# Nanobody design against a Burkholderiaceae phage tail protein

Target, a phage tail protein from Burkholderiaceae (possibly a single domain of it): MTNPIFPADPKQDSKYYEVELEDPTLRTNMEGGYVVTRPKHTRKPRRTFKSGCTSITTDQRKVLENFYDLVRGGSVIFDWTDPVTGTVFQVRFKEKISFKYTGVGTAQLWDVTFTLEQA

Starting nanobody, numbered sequentially along the chain rather than by an antibody scheme: EVQLVESGGGLVQPGGSLRLSCAASGYTVSDYYNGWYRQAPGKGREFVAAIPRYGYPAYADSVKGRFTISRDNSKNTVYLQMNSLRAEDTAVYYCAAASYSSGRYDYWGQGTQVTVSS

Folding the sequences together gives this model.
């Protein structure tokens, strides 16, 4: 229990949710035009997740920014709950966290997206 | 030497309130990611709340609206105000600190018991 935990609020939604399994195959192009394949790793393929939150408030955005500051944009492994399956994975940020302003008038709302890789 | 000392636990009736304190020494609370965790008998340690160095606390869904984390920089102390307590809040409560250099909870208190029963 030494890993930080991804905040439960704001809640993630399925709009930005994607999962990609790591390609388990090493491919080597040989002289003569054929390809040799073999497993890239002896372990199970790891996952890359895309996720996000729709229409979050500026305060909710700041919660996520403060978490990102702690884990230093991919330096630190943290516990993350998959919003679709409920499974807890150990992950790190693969790319920058992105906030897009979606507010209208006096409503300051944001969409957030991020990509995680399984540690 | 870093030390975290919790206090303020005890026995309380459902609907009651308690304020937990975490007196820190050996580091400055405003420079750390400070949090509260709890562990009920036979269960794993569960996140309760955290207060980052720049403010804007995070809460577990189960305590949101009832618990408030805060800090007093002049006393180097982190607090957890617990209102509307329920039987399921019964646990040992631990304060913890994560440095921004490691991003891990490297420092933990000994814990303080909170018991909510009628």
């Amino acid at each position: 229990m030494t890993n930080p935990i991804f905040p439960a609020d704001p809640k993630q939604d399925s709009k930005y949710y994607e999962v990609e399994l790591e390609d388990p195959t090493l491919r080597t192009n040989m002289e003569g035009g054929y390809v040799v394949t073999r497993p890239k790793h002896t372990r199970k393929p790891r996952r890359t997740f895309k996720s996000g939150c729709t229409s979050i408030t500026t305060d909710q955005r700041k919660v996520l920014e403060n978490f990102y500051d702690l884990v230093r944009g991919g330096s630190v492994i943290f516990d993350w709950t998959d919003p679709v399956t409920g499974t807890v994975f150990q992950v790190r940020f693969k790319e920058k966290i992105s906030f897009k302003y979606t507010g209208v008038g006096t409503a300051q709302l944001w969409d957030v997206t991020f990509t995680l890789e399984q540690a | 030497e870093v030390q975290l000392v919790e206090s303020g636990g005890g026995l309380v009736q459902p609907g009651g309130s308690l304020r937990l304190s975490c007196a820190a020494s050996g580091y400055t609370v405003s420079d750390y990611y400070n949090g509260w965790y709890r562990q009920a008998p036979g269960k794993g340690r569960e996140f309760v709340a955290a207060i980052p160095r720049y403010g804007y606390p995070a809460y577990a869904d189960s305590v949101k609206g009832r618990f408030t984390i805060s800090r007093d920089n002049s006393k180097n102390t982190v607090y957890l105000q617990m209102n509307s307590l329920r039987a399921e809040d019964t646990a040992v409560y631990y304060c913890a600190a994560a440095s921004y250099s490691s991003g891990r909870y490297d420092y933990w208190g000994q814990g303080t018991q909170v018991t909510v029963s009628s």

All structures and binding outcomes here were estimated by computation, and none was measured.

## CDR1, CDR2 and the target's helical face

Computed for the first step, Y33P/R53Y/Y56K: much weaker binding than the starting design. Originally, the binder's Tyr33 lay against target Leu70, its Arg53 formed a salt bridge with target Asp69, and its Tyr56 rested on target Asp59 and Lys62. The variant could not be placed reliably on the target. It removed two aromatic rings and a charge pair at once, so no single swap could be blamed.

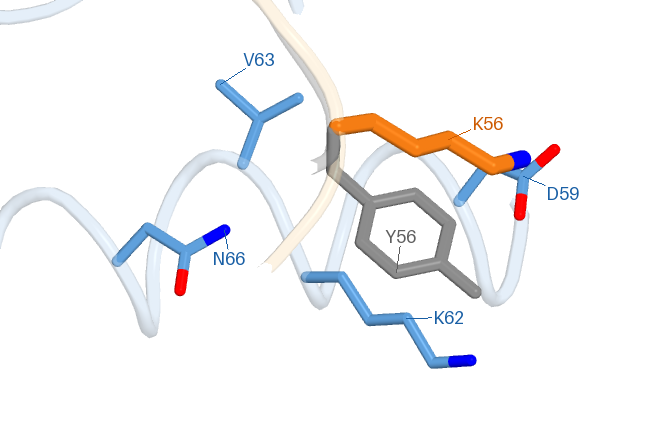
Y56K laid onto the earlier design's pose near target Asp59, Lys62, Val63 and Asn66, with the old side chain gray, the new one orange and target residues blue. Only one of the repeated predictions is pictured each time, with dashes for its possible hydrogen bonds; the text follows the consensus of the predictions, so the two can differ.

Scoring of Y54D placed its predicted binding above that of the starting design. Tyr54 in CDR2 had only grazed target Asn66 and Asp69, whereas Asp54 formed a salt bridge with target Lys62 and a hydrogen bond to Asn66. A short, negatively charged side chain apparently suited these polar neighbors better than a largely idle ring. This variant became the current lead.

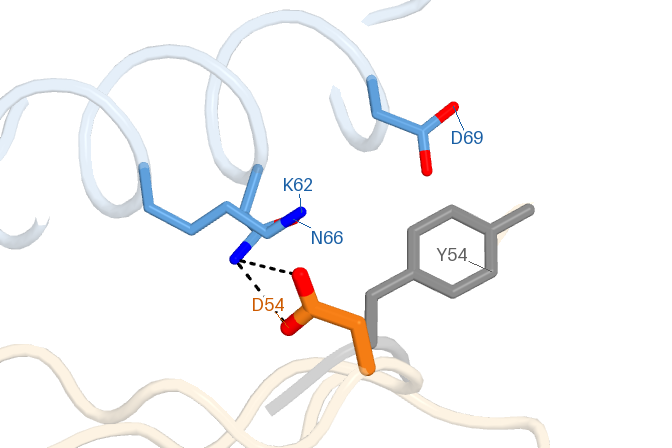
Y54D with target Lys62, Asn66 and Asp69.

With Y33I/P52Q/D106N, the modelled interaction was severely undermined relative to the current lead, and no dependable pose emerged. The binder's Tyr33 and Pro52 had sat against target Leu70 and Asn66, respectively, while its Asp106 only brushed target Met1. Losing the ring or the rigid proline could have disturbed the fit to the helical face, but this step did not separate the swaps.

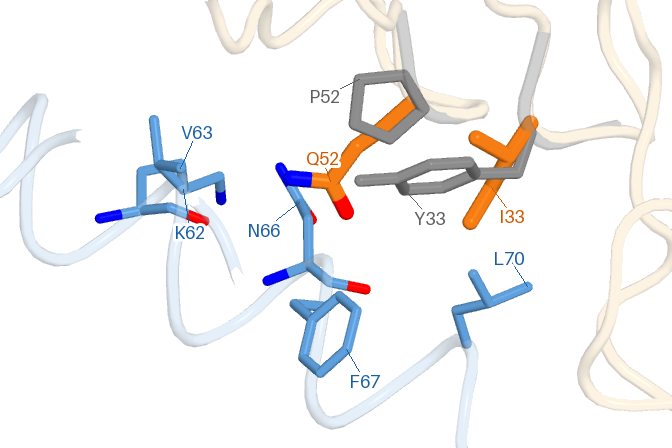
P52Q and Y33I laid onto the earlier design's pose near target Lys62, Val63, Asn66, Phe67 and Leu70.

## The helical face and its neighboring loops

The D54S/S99D/R104S variant was set against the current lead, and its predicted binding was far inferior. Its position on the target was uncertain. Serine at binder position 54 lacked the charge that had paired with target Lys62, and serine at 104 was probably too short to replace an arginine that lay on target Met1 and hydrogen-bonded to Asn3. The binder's Asp99 also put a charge where serine had skimmed the target's nonpolar Leu70. Any of these could have contributed.

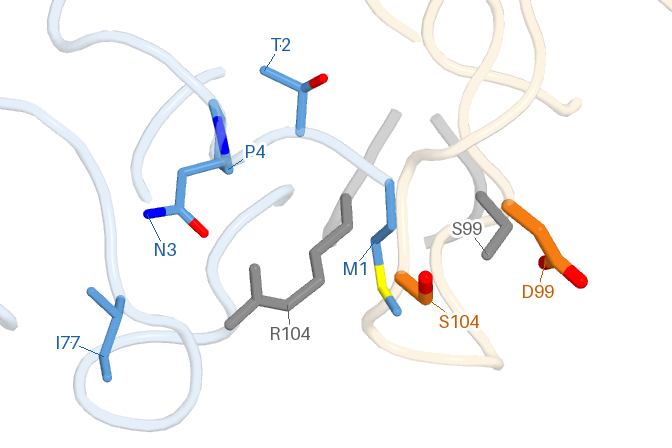
R104S and S99D laid onto the earlier design's pose near target Met1, Thr2, Asn3, Pro4 and Ile77.

For P52L alone, the computation gave much weaker binding than the current lead. The binder's Pro52 had nestled against target Asn66, and with leucine there the complex had no trustworthy arrangement. Proline is compact and restricts the backbone, so the larger leucine may have crowded the helix or changed the shape of CDR2.

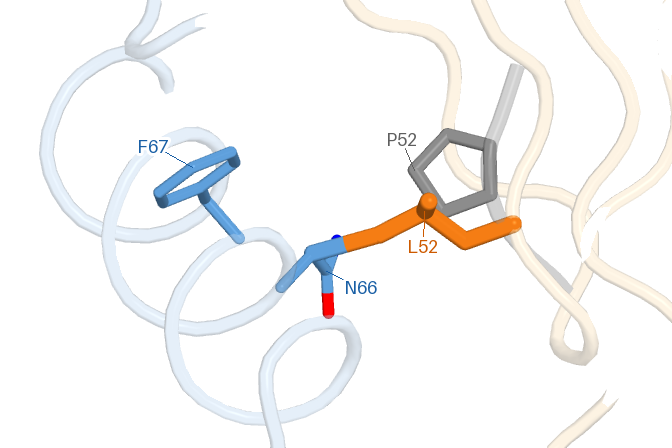
P52L with target Asn66 and Phe67.

G103I ranked far below the current lead in predicted binding. Gly103 in CDR3 had been in marginal contact with target Pro4, Leu70, Arg72 and Val76. Those mostly nonpolar neighbors might have seemed to invite isoleucine, yet the variant found no convincing pose. The glycine probably either occupied a space too tight for a branched side chain or allowed a backbone turn that the loop needed.

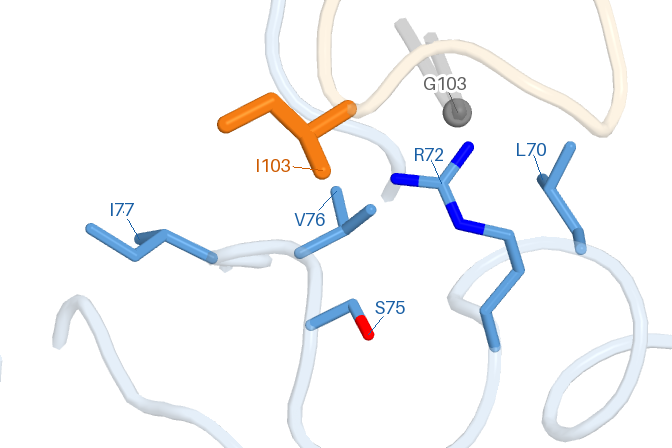
G103I laid onto the earlier design's pose near target Leu70, Arg72, Ser75, Val76 and Ile77.

Due to P52M, the predicted interaction was greatly weakened compared with the current lead. No reliable contacts replaced the one between the binder's Pro52 and target Asn66. Methionine is unbranched and more pliable than leucine, so the similar result suggested that this position depended on proline's small size or its hold on the backbone.

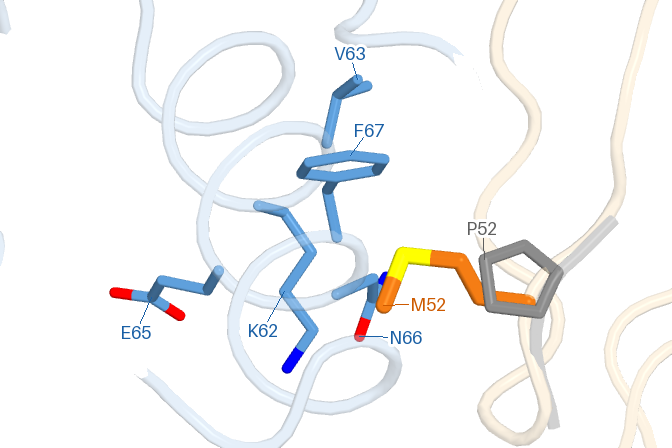
P52M laid onto the earlier design's pose near target Lys62, Val63, Glu65, Asn66 and Phe67.

When R53D was compared with the current lead, its modelled binding proved inferior. The binder's Arg53 had paired with target Asp69, but Asp53 kept no consistent contact with the target. The swap removed a salt bridge and put a negative charge near another, which likely explained the decline. Elsewhere, the binder's Tyr105 settled against target Pro4, without making up the difference.

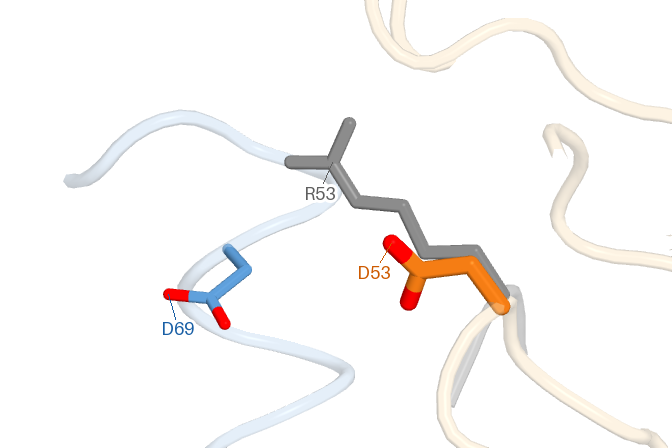
R53D with target Asp69.

## CDR3, the target's N terminus and the Asp69 edge

Computed for R104F: far weaker binding than the current lead. Arg104 in CDR3 had lain along target Met1 and donated a hydrogen bond to Asn3. Phenylalanine offered a broad nonpolar surface but no side-chain donor, and the variant had no well-defined pose. Bulk alone seemed insufficient at this position.

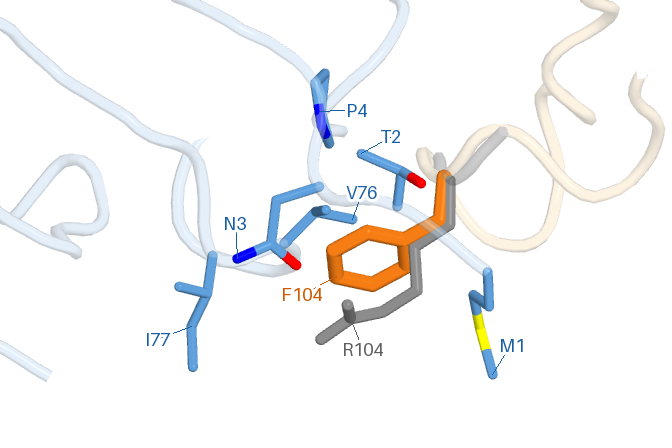
R104F laid onto the earlier design's pose near target Met1, Thr2, Asn3, Pro4, Val76 and Ile77.

Scoring of Y33Q/G103M/Y105F put its expected binding far below that of the current lead, with no credible placement on the target. The binder lost the Tyr33 ring that had covered target Leu70 and gained a long side chain at Gly103. Its Tyr105 had bonded to target Thr2 through the backbone, which phenylalanine could in principle also do. The result with G103I made position 103 a suspect, although the swaps were not isolated here.

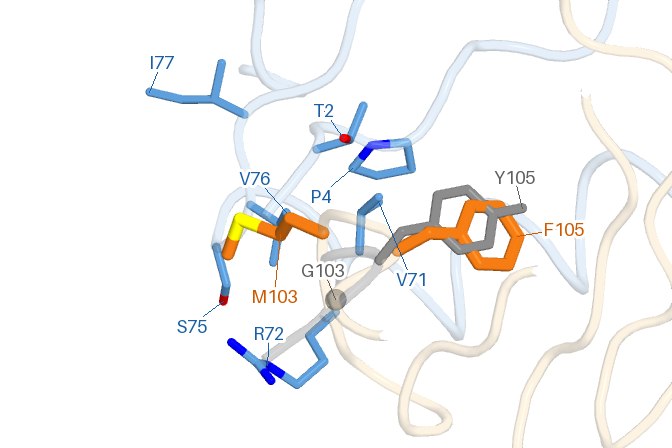
G103M and Y105F laid onto the earlier design's pose near target Thr2, Pro4, Val71, Arg72, Ser75, Val76 and Ile77.

Y105V sharply undermined the modelled interaction relative to the current lead. The binder's Tyr105 had made a backbone-to-backbone hydrogen bond with target Thr2, and the valine variant could not be positioned with confidence. Valine has the same backbone groups, so that contact did not explain the result. The smaller side chain may have given the pairing too little support.

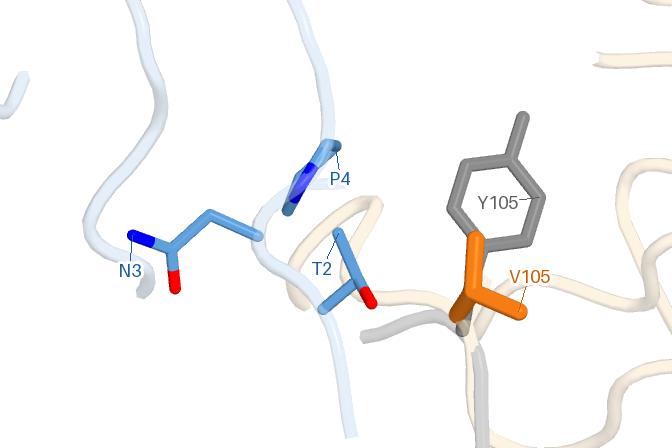
Y105V with target Thr2, Asn3 and Pro4.

The R53E variant, set against the current lead, was predicted to bind less well. Like aspartate, glutamate at this binder position gave up the salt bridge to target Asp69 and found no lasting partner, while the binder's Tyr105 again met target Pro4. The longer acid did not rescue the contact, which pointed to the positive charge as arginine's likely contribution.

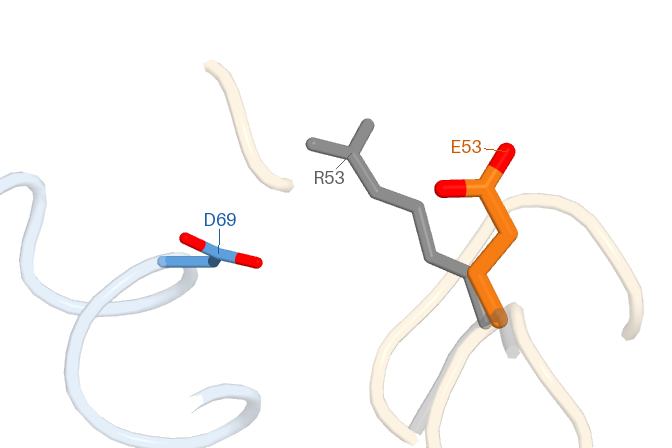
R53E with target Asp69.

For R104Y, the computed result was tighter binding than the current lead. The binder's Arg104 had touched target Met1 and hydrogen-bonded to Asn3. Tyr104 spread across target Met1, Asn3, Pro4, Val76 and Ile77 and hydrogen-bonded to the Ile77 backbone, while the neighboring Tyr105 came to rest on Pro4. Since phenylalanine had fared badly, the hydroxyl probably mattered, anchoring a ring that covered this largely nonpolar patch. The variant became the current lead, carrying Y54D and R104Y.

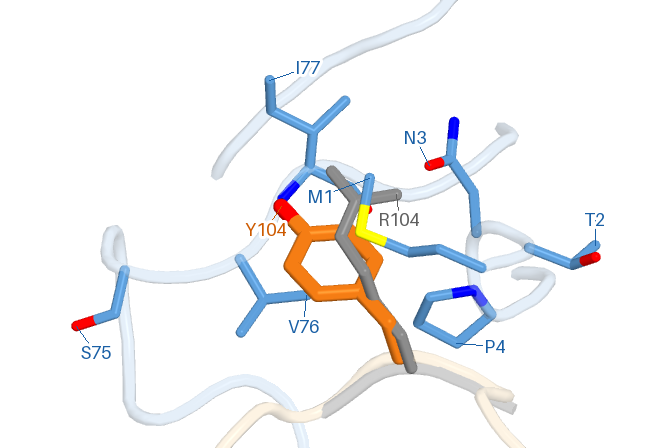
R104Y with target Met1, Thr2, Asn3, Pro4, Ser75, Val76 and Ile77.

Y59V/S102K/Y104F was placed far below the current lead in predicted binding, and its pose was unresolved. The binder's Tyr59 had only glanced off target Asp9, and its Ser102 off target Arg72 and Val76. Lysine at 102 brought a positive charge toward that arginine, while phenylalanine at 104 removed the hydroxyl that had reached the target's Ile77 backbone. The outcome agreed with R104F, but the other swaps could have shared the blame.

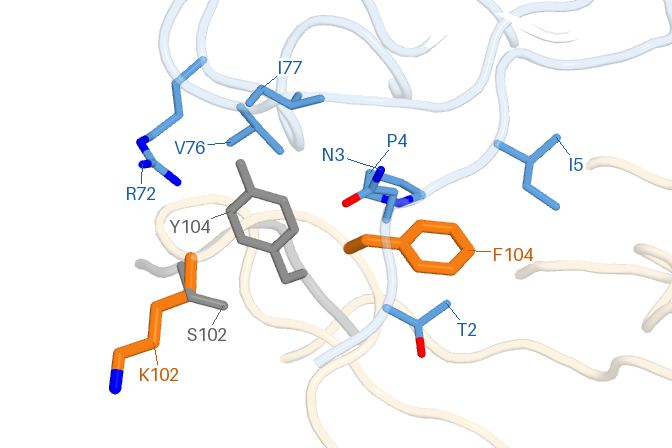
Y104F and S102K laid onto the earlier design's pose near target Thr2, Asn3, Pro4, Ile5, Arg72, Val76 and Ile77.

Due to Y104S, the predicted interaction fell far short of the current lead's, leaving no reliable pose. Serine kept a hydroxyl at this binder position but lacked the ring that had spanned target Met1, Asn3, Pro4, Val76 and Ile77. Taken with the arginine, phenylalanine and tyrosine variants, this suggested that the site needed both reach and a hydrogen-bond donor.

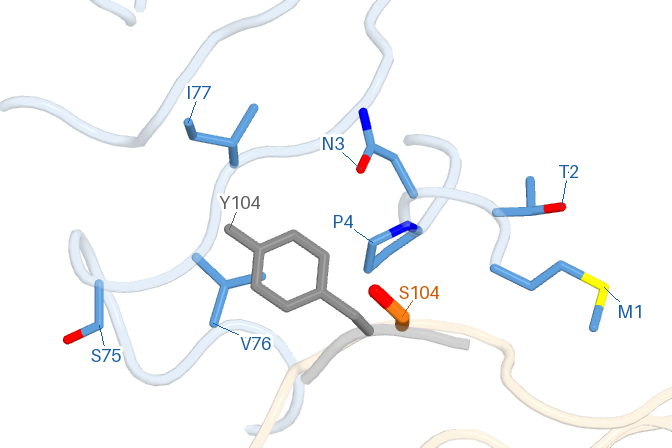
Y104S with target Met1, Thr2, Asn3, Pro4, Ser75, Val76 and Ile77.

## CDR2 and CDR3 across the interface

The Y56F/S102T/Y105I variant was compared with the current lead, and its predicted binding was superior. The binder's Phe56 still lay on target Asp59, Lys62 and Val63, though without tyrosine's hydrogen bond to Asp59. Its Thr102 made a backbone hydrogen bond to target Arg72, which serine had scarcely reached. Its Ile105 preserved the backbone pairing with target Thr2 and the packing on Thr2 and Pro4.

Elsewhere, the binder's Lys64 gained packing against target Asp9, while its Tyr37, Ala58 and Tyr104 lost contact with target Ile5, Val63 and Pro4, respectively. The new bond to Arg72 may have helped, but no swap could be credited individually. The contacts did not reveal why isoleucine was tolerated here when valine alone had not been. All three swaps were carried forward.

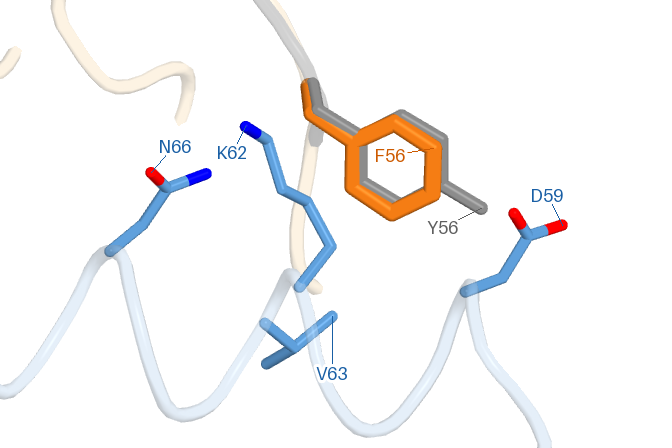
Y56F with target Asp59, Lys62, Val63 and Asn66.

## The interface as a whole

The best design overall carried Y54D/Y56F/S102T/R104Y/Y105I. It was predicted to bind far better than the starting nanobody, with a confidently modelled interface.

Final sequence: EVQLVESGGGLVQPGGSLRLSCAASGYTVSDYYNGWYRQAPGKGREFVAAIPRDGFPAYADSVKGRFTISRDNSKNTVYLQMNSLRAEDTAVYYCAAASYSTGYIDYWGQGTQVTVSS

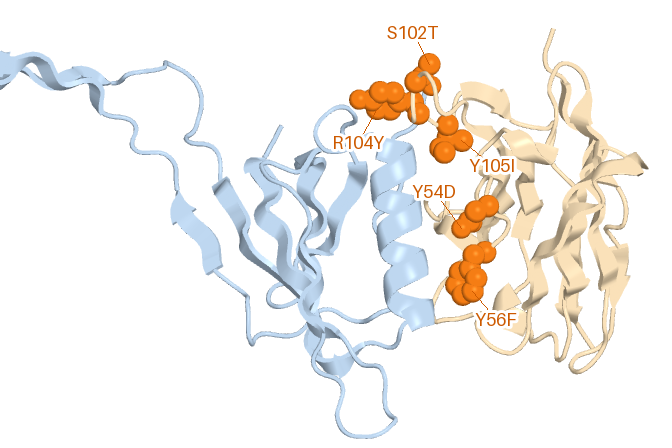
The whole final complex, with the target pale blue, the binder pale orange and side chains that differ from the start shown as orange spheres.

On the target's helical face, the predictions favored complementary charges in CDR2: Arg53 opposite target Asp69, and Asp54 opposite target Lys62 and Asn66. They also favored the compact Pro52 against target Asn66. An aromatic ring at binder position 56 covered target Asp59, Lys62 and Val63 in every lead. The binder's Tyr33 and Tyr100 lay on target Leu70, although neither was tested alone.

At the target's N terminus and the loop from Arg72 to Ile77, the predictions favored glycine at binder position 103 and tyrosine at 104, which combined a broad ring with a hydroxyl that reached the Ile77 backbone. Backbone hydrogen bonds tied the binder's Ser101 and Thr102 to target Arg72 and its residue 105 to target Thr2, with tyrosine or isoleucine at 105 in the leads. In the framework, Trp108 rested on target Thr2 and Lys64 paired with target Asp9, though the binder's Asp61 remained close to that same negative charge.

The predictions argued against acids at binder position 53, larger nonpolar residues at 52, bulk at 103, valine at 105, and side chains at 104 that offered only a ring or only a hydroxyl.